The binder covers a surface of the DNA polymerase III chi subunit from Gammaproteobacteria that is made mostly of loops, with aromatic side chains and prolines set among charged and polar groups. It is a 76-residue minibinder that meets this surface with its first and third helices. All structures and binding effects here are predicted by computation, and none is an experimental measurement.

Target sequence: MNAIFWILSDQQQAPAHAKAANVTAHIHYACVLAADLYRQNKKLLIGVENQDQAHIVDDWLWQFEADRFIPHNLPGEGPHYGSPVEINWEPSQQRRGCFVNMCQTLPDYVGKLKGVNEWHDFVPNDDVGKAAARERYKLLKQAGFNLTTNQIPDSIV

Starting binder: SEEERDDEILKEAERLLERMVEEIEARGPDDEEALEALVEELEAEIDEFVREKEAKWLRRMMLRTLESYVERYRRR

Predicted starting complex, target first:
């Protein structure tokens, strides 16, 4: 099982349209990653902490790239077996090869995730977020994940 | 399977939305009345597609996608 930690550098900010919508760089780049995984024909779960965070991500996925169709759903929406992109604060009932983590601490349902072989995570650029990311990295390493880190490219809008 | 059928419907929806964007760009409506008239035509096509596929869950997704593009178009 492979885990990638995507690093927001201290200089990276949300693009203007995300700032205007009060959307953080972290949320914006999670949407960009989700769209990229969808374009690779991968099915994914975006793991969030609660329903309020889920709605923020859901709304931004419809808006962040105006001419892109990124089919996604919250719990209780979409087709019976779910859209290619699901957003949930609980485990998906469907097998999903990709997990995109937005939680500060590893979610309690991690052990209930089915079929995950790609773990995507983030290192935010604030001190609290960085410390939490270091703890997640340590725990995933102890759990036997093959870990890599990548810088988020400046060219991602 | 049902999941495979739904995945195929989503790919068709994506292609239809891409054609709609191309049509708006090609007609290039330059006032709000022209844009709104075109959008109403496109929304009717979405309704017909959703009805033909018996996929009520899809309507909101397609309308939200078109709405997001149209909002960006207005700002140009």
């Amino acid at each position: 099982m492979n885990a990638i930690f995507w690093i927001l550098s201290d200089q990276q900010q949300a693009p203007a349209h995300a700032k205007a919508a009060n959307v953080t760089a972290h949320i914006h780049y999670a949407c960009v990653l989700a769209a990229d995984l969808y374009r690779q024909n991968k099915k994914l779960l975006i793991g969030v902490e609660n329903q309020d965070q889920a709605h923020i991500v859901d709304d931004w996925l419809w808006q962040f790239e105006a001419d892109r169709f990124i089919p996604h759903n919250l719990p209780g929406e979409g087709p019976h077996y779910g859209s290619p992109v699901e957003i949930n604060w609980e485990p998906s009932q469907q097998r999903r090869g990709c997990f995109v983590n937005m939680c500060q601490t590893l979610p309690d349902y991690v052990g209930k995730l089915k079929g995950v072989n790609e773990w995507h995570d983030f290192v935010p650029n604030d001190d609290v977020g960085k410390a939490a990311a270091r703890e997640r990295y340590k725990l995933l390493k102890q759990a036997g994940f093959n870990l890599t880190t990548n810088q988020i490219p400046d060219s991602i809008v | 399977s049902e999941e495979e059928r739904d995945d195929e419907i989503l790919k068709e929806a994506e292609r239809l939305l891409e054609r709609m964007v191309e049509e708006i760009e090609a007609r290039g409506p330059d006032d709000e009345e022209a844009l709104e008239a075109l959008v109403e035509e496109l929304e009717a096509e979405i309704d017909e597609f959703v009805r033909e596929k018996e996929a009520k869950w899809l309507r909101r997704m397609m309308l939200r996608t078109l709405e997001s593009y149209v909002e960006r178009y207005r700002r140009r």

Each design is made from, and compared with, the working design: the best so far, beginning with the starting binder.

## Design 1

Does M61Q leave binding intact? No, it is predicted to impair binding severely. The binder's M61, in helix 3, lies against the target's W62, F69 and P71. Glutamine keeps these neighbours and adds hydrogen bonds to the target's S83 and H72 backbone, while binder D6 loses target P79. The new bonds probably cannot repay the cost of stripping water from an amide in such nonpolar surroundings.

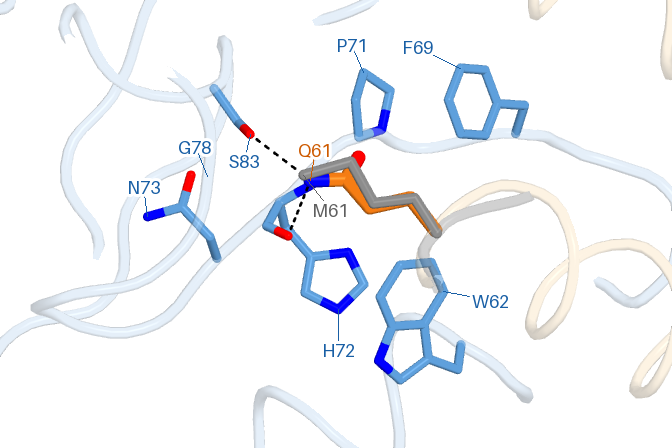
M61Q beside target W62, F69, P71, H72 and S83, with the old side chain gray, the new one orange and target residues blue. Throughout, dashed lines are the polar contacts of just the one model drawn; the description keeps to bonds found in a majority of the models.

## Design 2

Good or bad for binding: S68L/R72M? Bad, by prediction. These helix 3 residues originally hydrogen bond to the target's backbone, S68 at W62 and R72 at Q63. Leucine and methionine touch target W62 and A66, respectively, but their side chains cannot make those bonds. Binder A13 also loses target F69. Neither edit can be blamed alone.

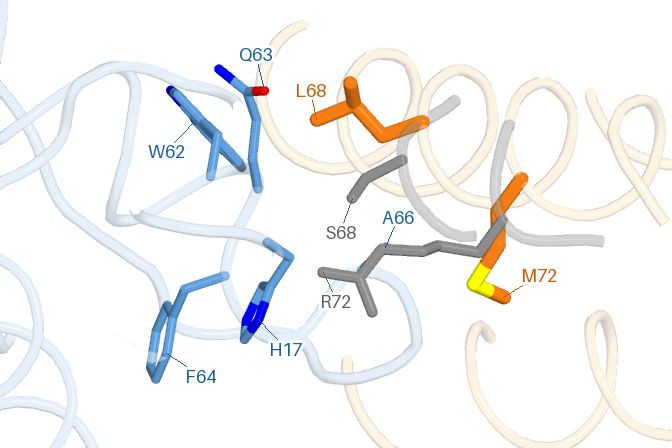
S68L/R72M with target W62, Q63 and A66.

## Design 3

Does the binder bind the target better with D6H/R72I? No, the prediction is far worse. In helix 1, histidine only grazes target P79, which aspartate rested against. Isoleucine keeps target A66 but gives up arginine's bond to the Q63 backbone. Binder W57 also loses target G78, and binder R64 its salt bridge with target D59, so the damage seems spread across the interface.

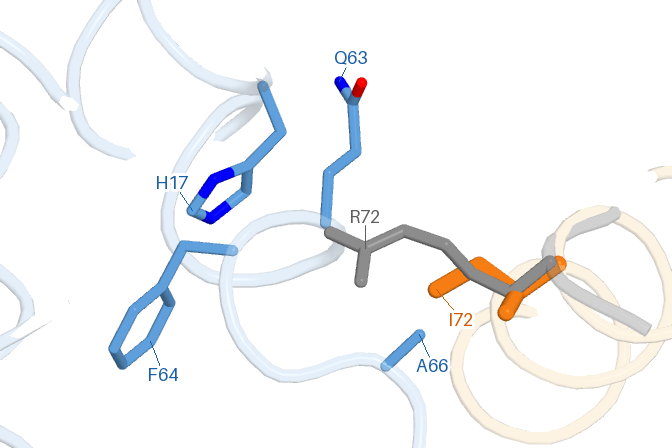
R72I with target Q63, F64 and A66.

## Design 4

Does M61Q/R72Y leave binding intact? No, modelled binding is much weaker. Glutamine makes the same contacts as in design 1. Tyrosine keeps target A66 without the Q63 backbone bond, and the binder's Y69 also reaches A66. Since M61Q alone is so costly, it is the likely cause here too.

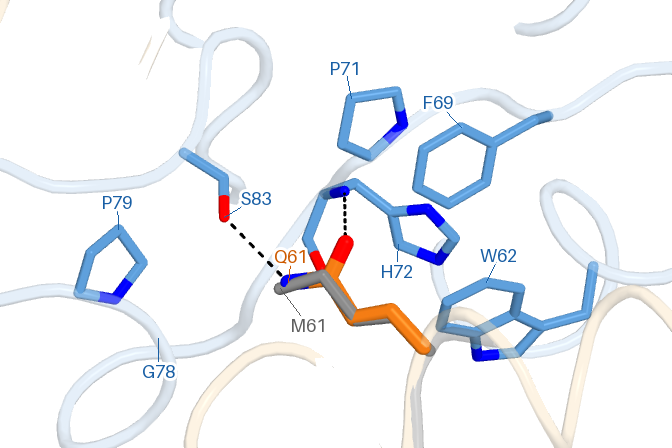
M61Q with target W62, F69, P71, H72 and S83.

## Design 5

Good or bad for binding: R60K/R64K? Good, the prediction says. Both helix 3 positions stay positive. K60 preserves the salt bridge with target E77, while K64 stays against target W62 but loses the bridge to D59. These contacts do not explain the gain, and neither lysine can be credited separately. This becomes the working design.

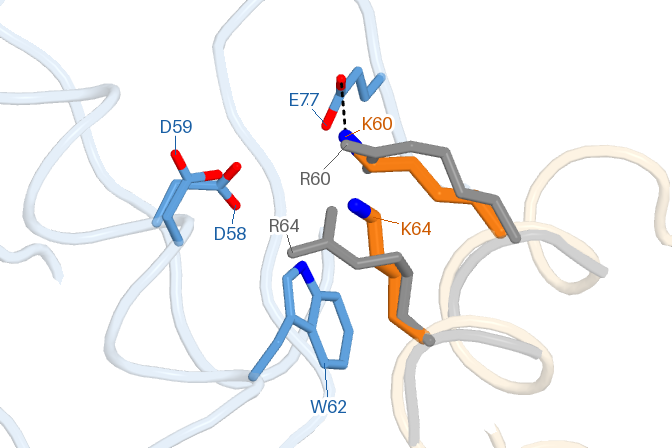
R60K/R64K with target D59, W62 and E77.

## Design 6

Does the binder bind the target better with L10M/S68N? No, worse in the model. Binder L10, in helix 1, touches the target's F69, P71 and P84. Methionine keeps the prolines but trades F69 for P79. Asparagine preserves serine's bond to the target's W62 backbone. Losing the aromatic contact is a plausible cause, though asparagine may share the blame.

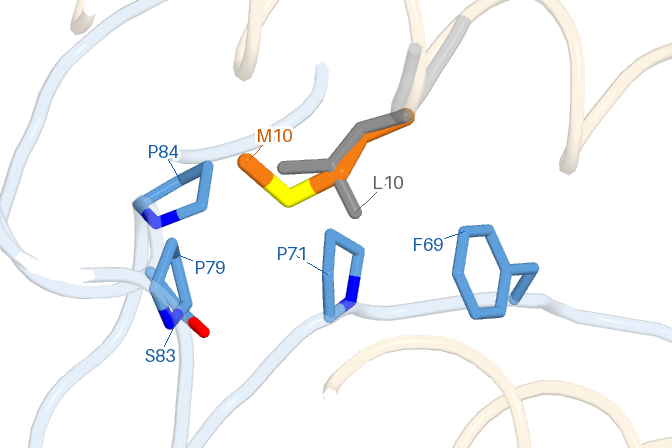
L10M with target F69, P71, P79 and P84.

## Design 7

Does L10F leave binding intact? Yes, predicted binding is essentially untouched. Phenylalanine retains leucine's contacts with target F69, P71 and P84 and extends to P79 and S83. There seems to be room for a larger hydrophobic group but no reward for it, so L10 stays.

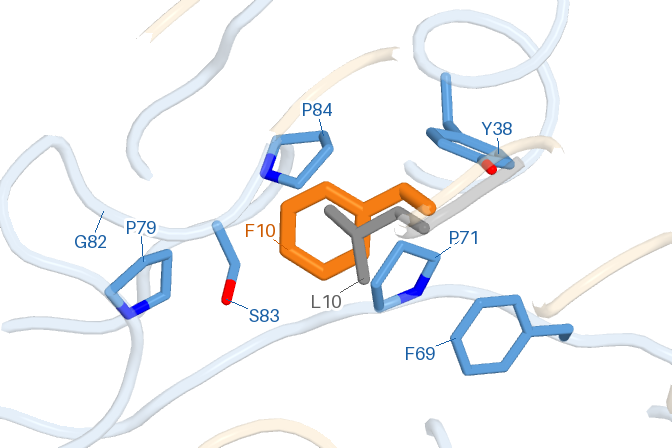
L10F with target F69, P71, P79, S83 and P84.

## Design 8

Good or bad for binding: E2H? Neither, as computed. At the start of helix 1, glutamate and histidine both lean on the target's Y81. This contact apparently needs no negative charge, and the edit is not kept.

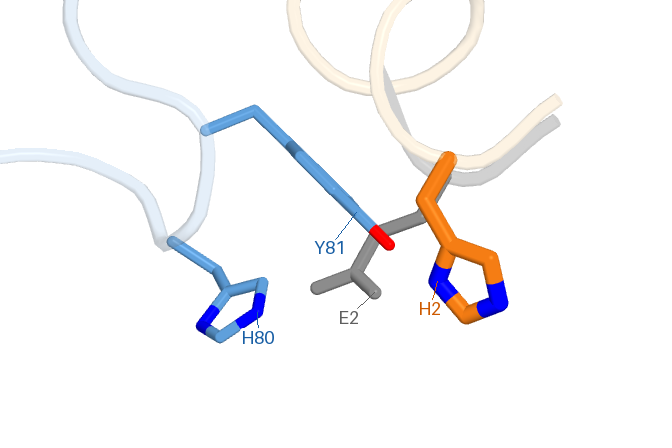
E2H with target H80 and Y81.

## Design 9

Does the binder bind the target better with A13L? No, it is predicted to bind far worse. Alanine in helix 1 already touches target F69, and leucine finds no other partner. Binder K60 gains a salt bridge with target D58 and closer contact with E77. The contacts reveal no clear cause, but leucine may crowd F69 or the binder's own helices.

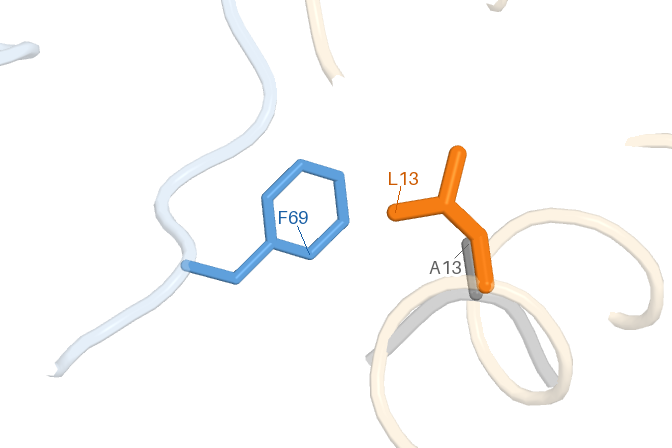
A13L with target F69.

## Design 10

Does E3V/E14M leave binding intact? No, it impairs modelled binding. In helix 1, valine keeps target Y81 but loses glutamate's salt bridge with K43. Methionine keeps target F69 but loses the hydrogen bond to Y38. Binder K60 gains a bridge to target D58, apparently too little compensation. This pair alone cannot show which loss matters.

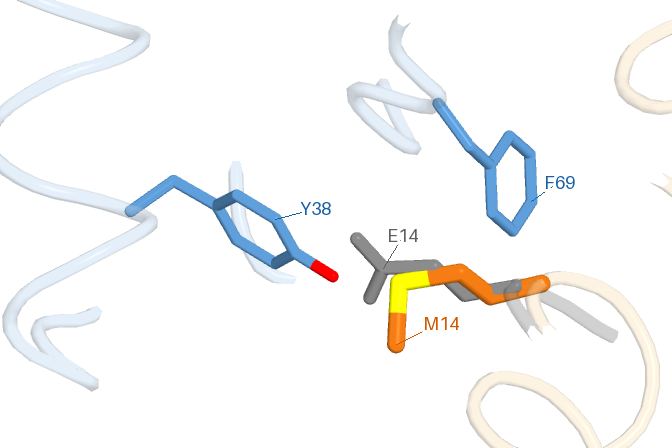
E14M with target Y38 and F69.

## Design 11

Good or bad for binding: E2R? Neither good nor bad in the prediction. Arginine keeps glutamate's contact with target Y81 and also reaches H80. Even reversing the charge has little effect, suggesting a tolerant edge of the interface. E2 stays.

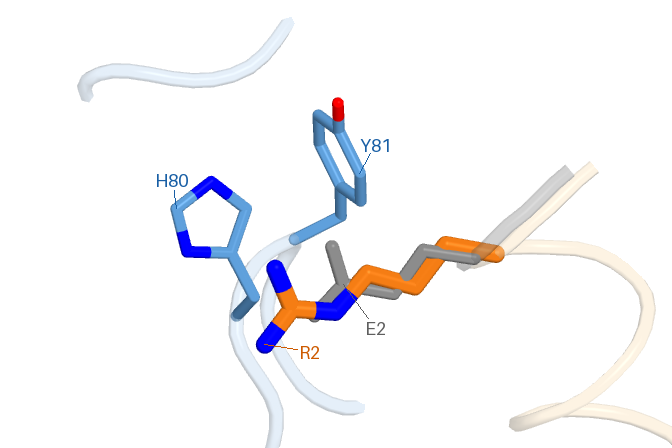
E2R with target H80 and Y81.

## Design 12

Does the binder bind the target better with E14L? No, predicted binding is worse. Leucine touches target F69 as glutamate does, but cannot accept a hydrogen bond from the target's Y38 hydroxyl. Binder K60 again reaches target D58. With position 14 changed alone, the Y38 bond looks valuable, and its loss could also explain design 10.

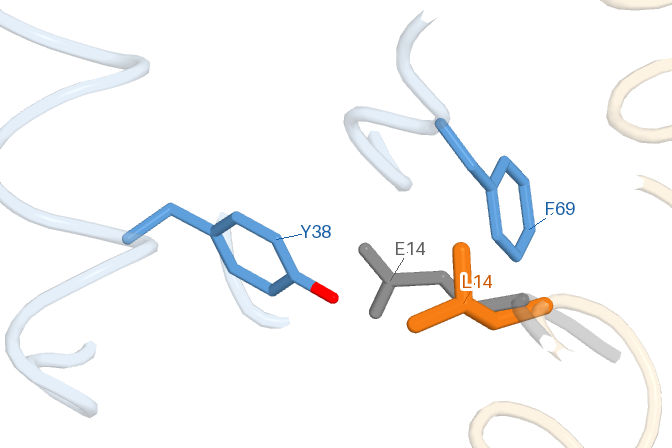
E14L with target Y38 and F69.

## Design 13

Does R72Y leave binding intact? Yes, computed binding is about the same. In this working design's model, R72 touches target A66 without bonding to Q63, so tyrosine simply takes over that contact. This supports blaming M61Q in design 4. R72 is retained.

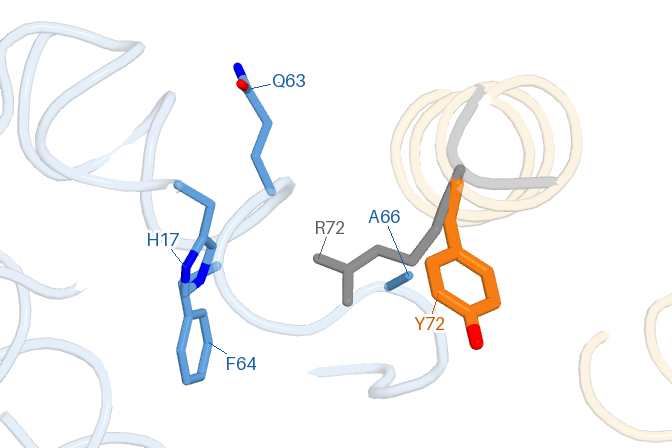
R72Y with target Q63, F64 and A66.

## Design 14

Good or bad for binding: E3I? Neither, according to the model. Isoleucine keeps target Y81 and gives up glutamate's salt bridge with K43. That bridge seems dispensable, perhaps because binder D7 also pairs with K43, which points further toward E14M as the trouble in design 10. E3 stays.

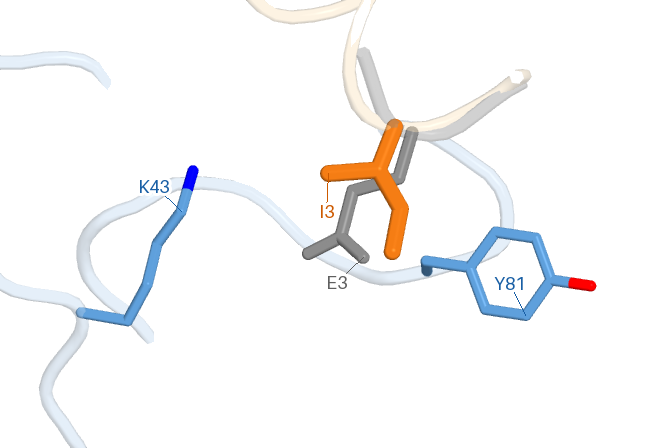
E3I with target K43 and Y81.

## Design 15

Does the binder bind the target better with T65F? Yes, it is predicted to bind better. Threonine in helix 3 touches only target F69, whereas phenylalanine also reaches W62, A66, D67 and R68. The ring probably fills space that threonine leaves empty. Binder E14 settles against target Y38, binder A13 loses target F69, and binder S68 trades its backbone bond for plain contact with target W62. T65F joins R60K/R64K in the working design.

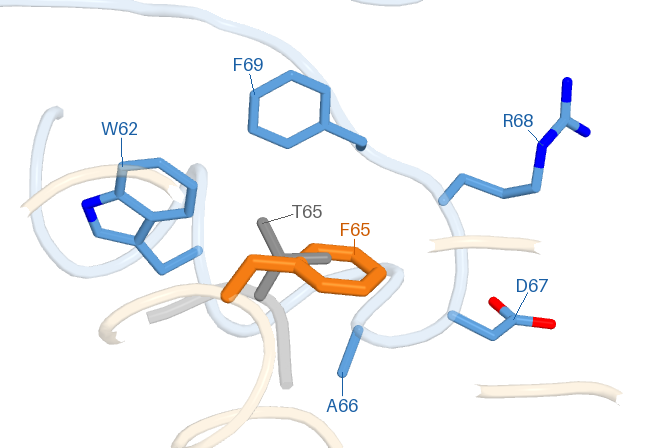
T65F with target W62, A66, D67, R68 and F69.

## Design 16

Does S68F/R72S leave binding intact? Yes, the prediction hardly moves. Phenylalanine extends serine's contact with target W62 to Q63. At position 72, serine scarcely reaches target A66 and loses the Q63 backbone bond that arginine makes in the present working design. Binder K64 gains a salt bridge with target D58. The effects may be small or may cancel, and neither edit is kept.

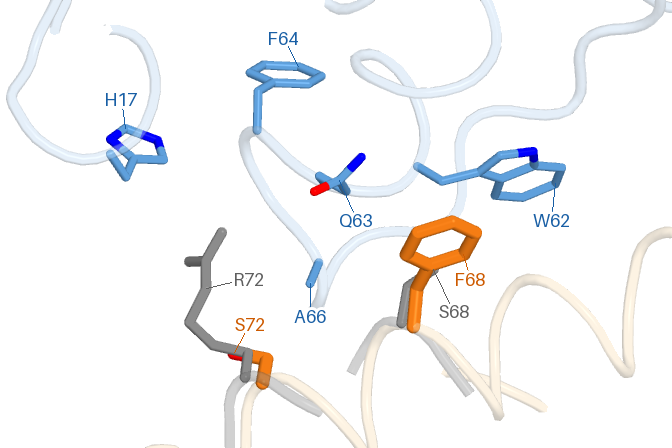
S68F/R72S with target W62, Q63 and A66.

## Design 17

Good or bad for binding: L17F/S68W? Bad, as modelled. In helix 1, phenylalanine touches only target F69, just as leucine does. Tryptophan keeps serine's contact with target W62 and adds Q63, while binder Y69 loses target A66. The added bulk may disturb how the helices sit, but either edit could be responsible.

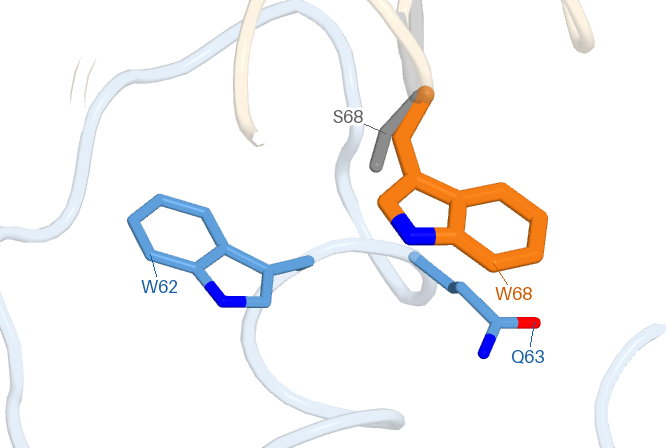
S68W with target W62 and Q63.

## Design 18

Does the binder bind the target better with K64R/R72S? No, about the same by prediction. Arginine stays against target W62 and restores the D59 salt bridge, and binder S68 regains its bond to the target's W62 backbone. Serine again loses the Q63 bond and most contact with target A66. As in design 16, the long side chain at position 72 looks expendable, though compensation is possible. The working design stands.

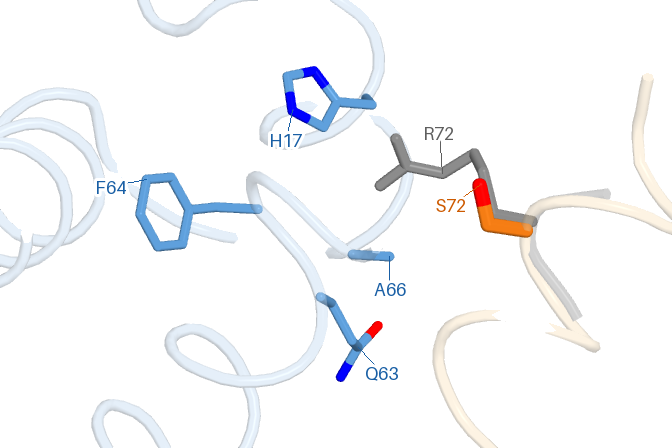
R72S with target Q63, F64 and A66.

## Design 19

Does F65W leave binding intact? No, predicted binding falls sharply. Tryptophan touches the same target residues as phenylalanine and adds hydrogen bonds to the A66 and R68 backbone. Binder E14 no longer lies against target Y38, and binder S68 swaps its close contact with target W62 for a backbone bond. The larger ring may overfill the space and shift its neighbours, so F65 stays.

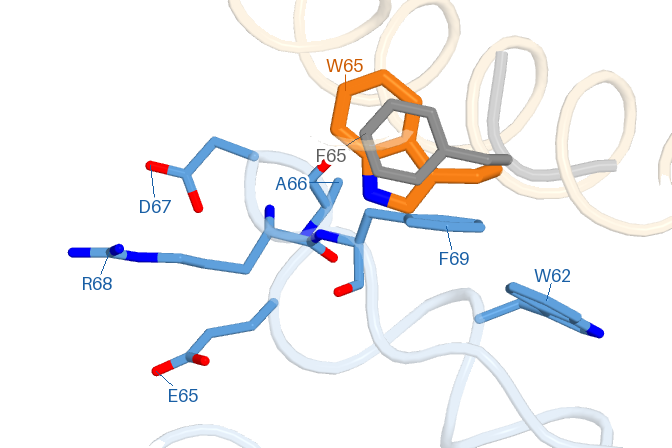
F65W with target W62, A66, D67, R68 and F69.

## What the target wants

The best design overall is design 15, carrying R60K/R64K/T65F. It is predicted to bind far better than the starting binder, and its interface is modelled with confidence.

Final binder: SEEERDDEILKEAERLLERMVEEIEARGPDDEEALEALVEELEAEIDEFVREKEAKWLRKMMLKFLESYVERYRRR

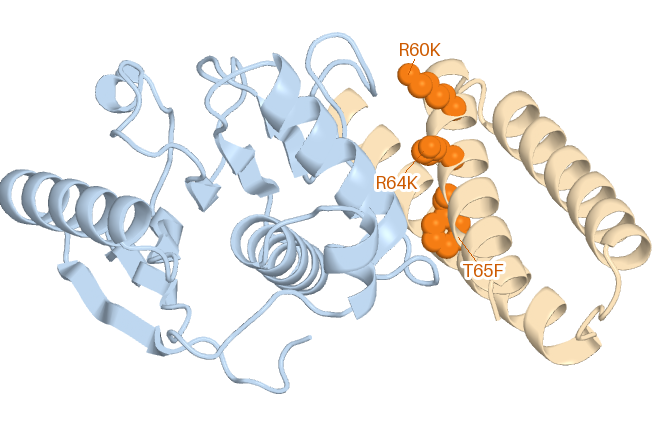
The final complex, with the target pale blue, the binder pale orange and the side chains changed by R60K/R64K/T65F as orange spheres.

The predictions favor a closely fitted hydrophobic centre around the target's W62, F69 and P71. On the binder, that means methionine at 61, phenylalanine at 65, and leucine or phenylalanine at 10, with alanine at 13. L17 also meets target F69, though it is never changed alone.

Around this centre, they favor glutamate at binder position 14 to hydrogen bond with target Y38, and lysines at 60 and 64, taken as a pair, beside target E77 and W62. Binder positions 2 and 3 tolerate the replacements tried, and 72 accepts tyrosine. Position 68 is changed only in pairs and never with a gain, so serine remains a reasonable choice.

The predictions argue against a polar amide at 61, a hydrophobic replacement at 14, and bulk such as leucine at 13 or tryptophan at 65. Extra hydrogen bonds do not rescue Q61 or W65: on this surface, a side chain's size and polarity appear to matter more than how many contacts it makes.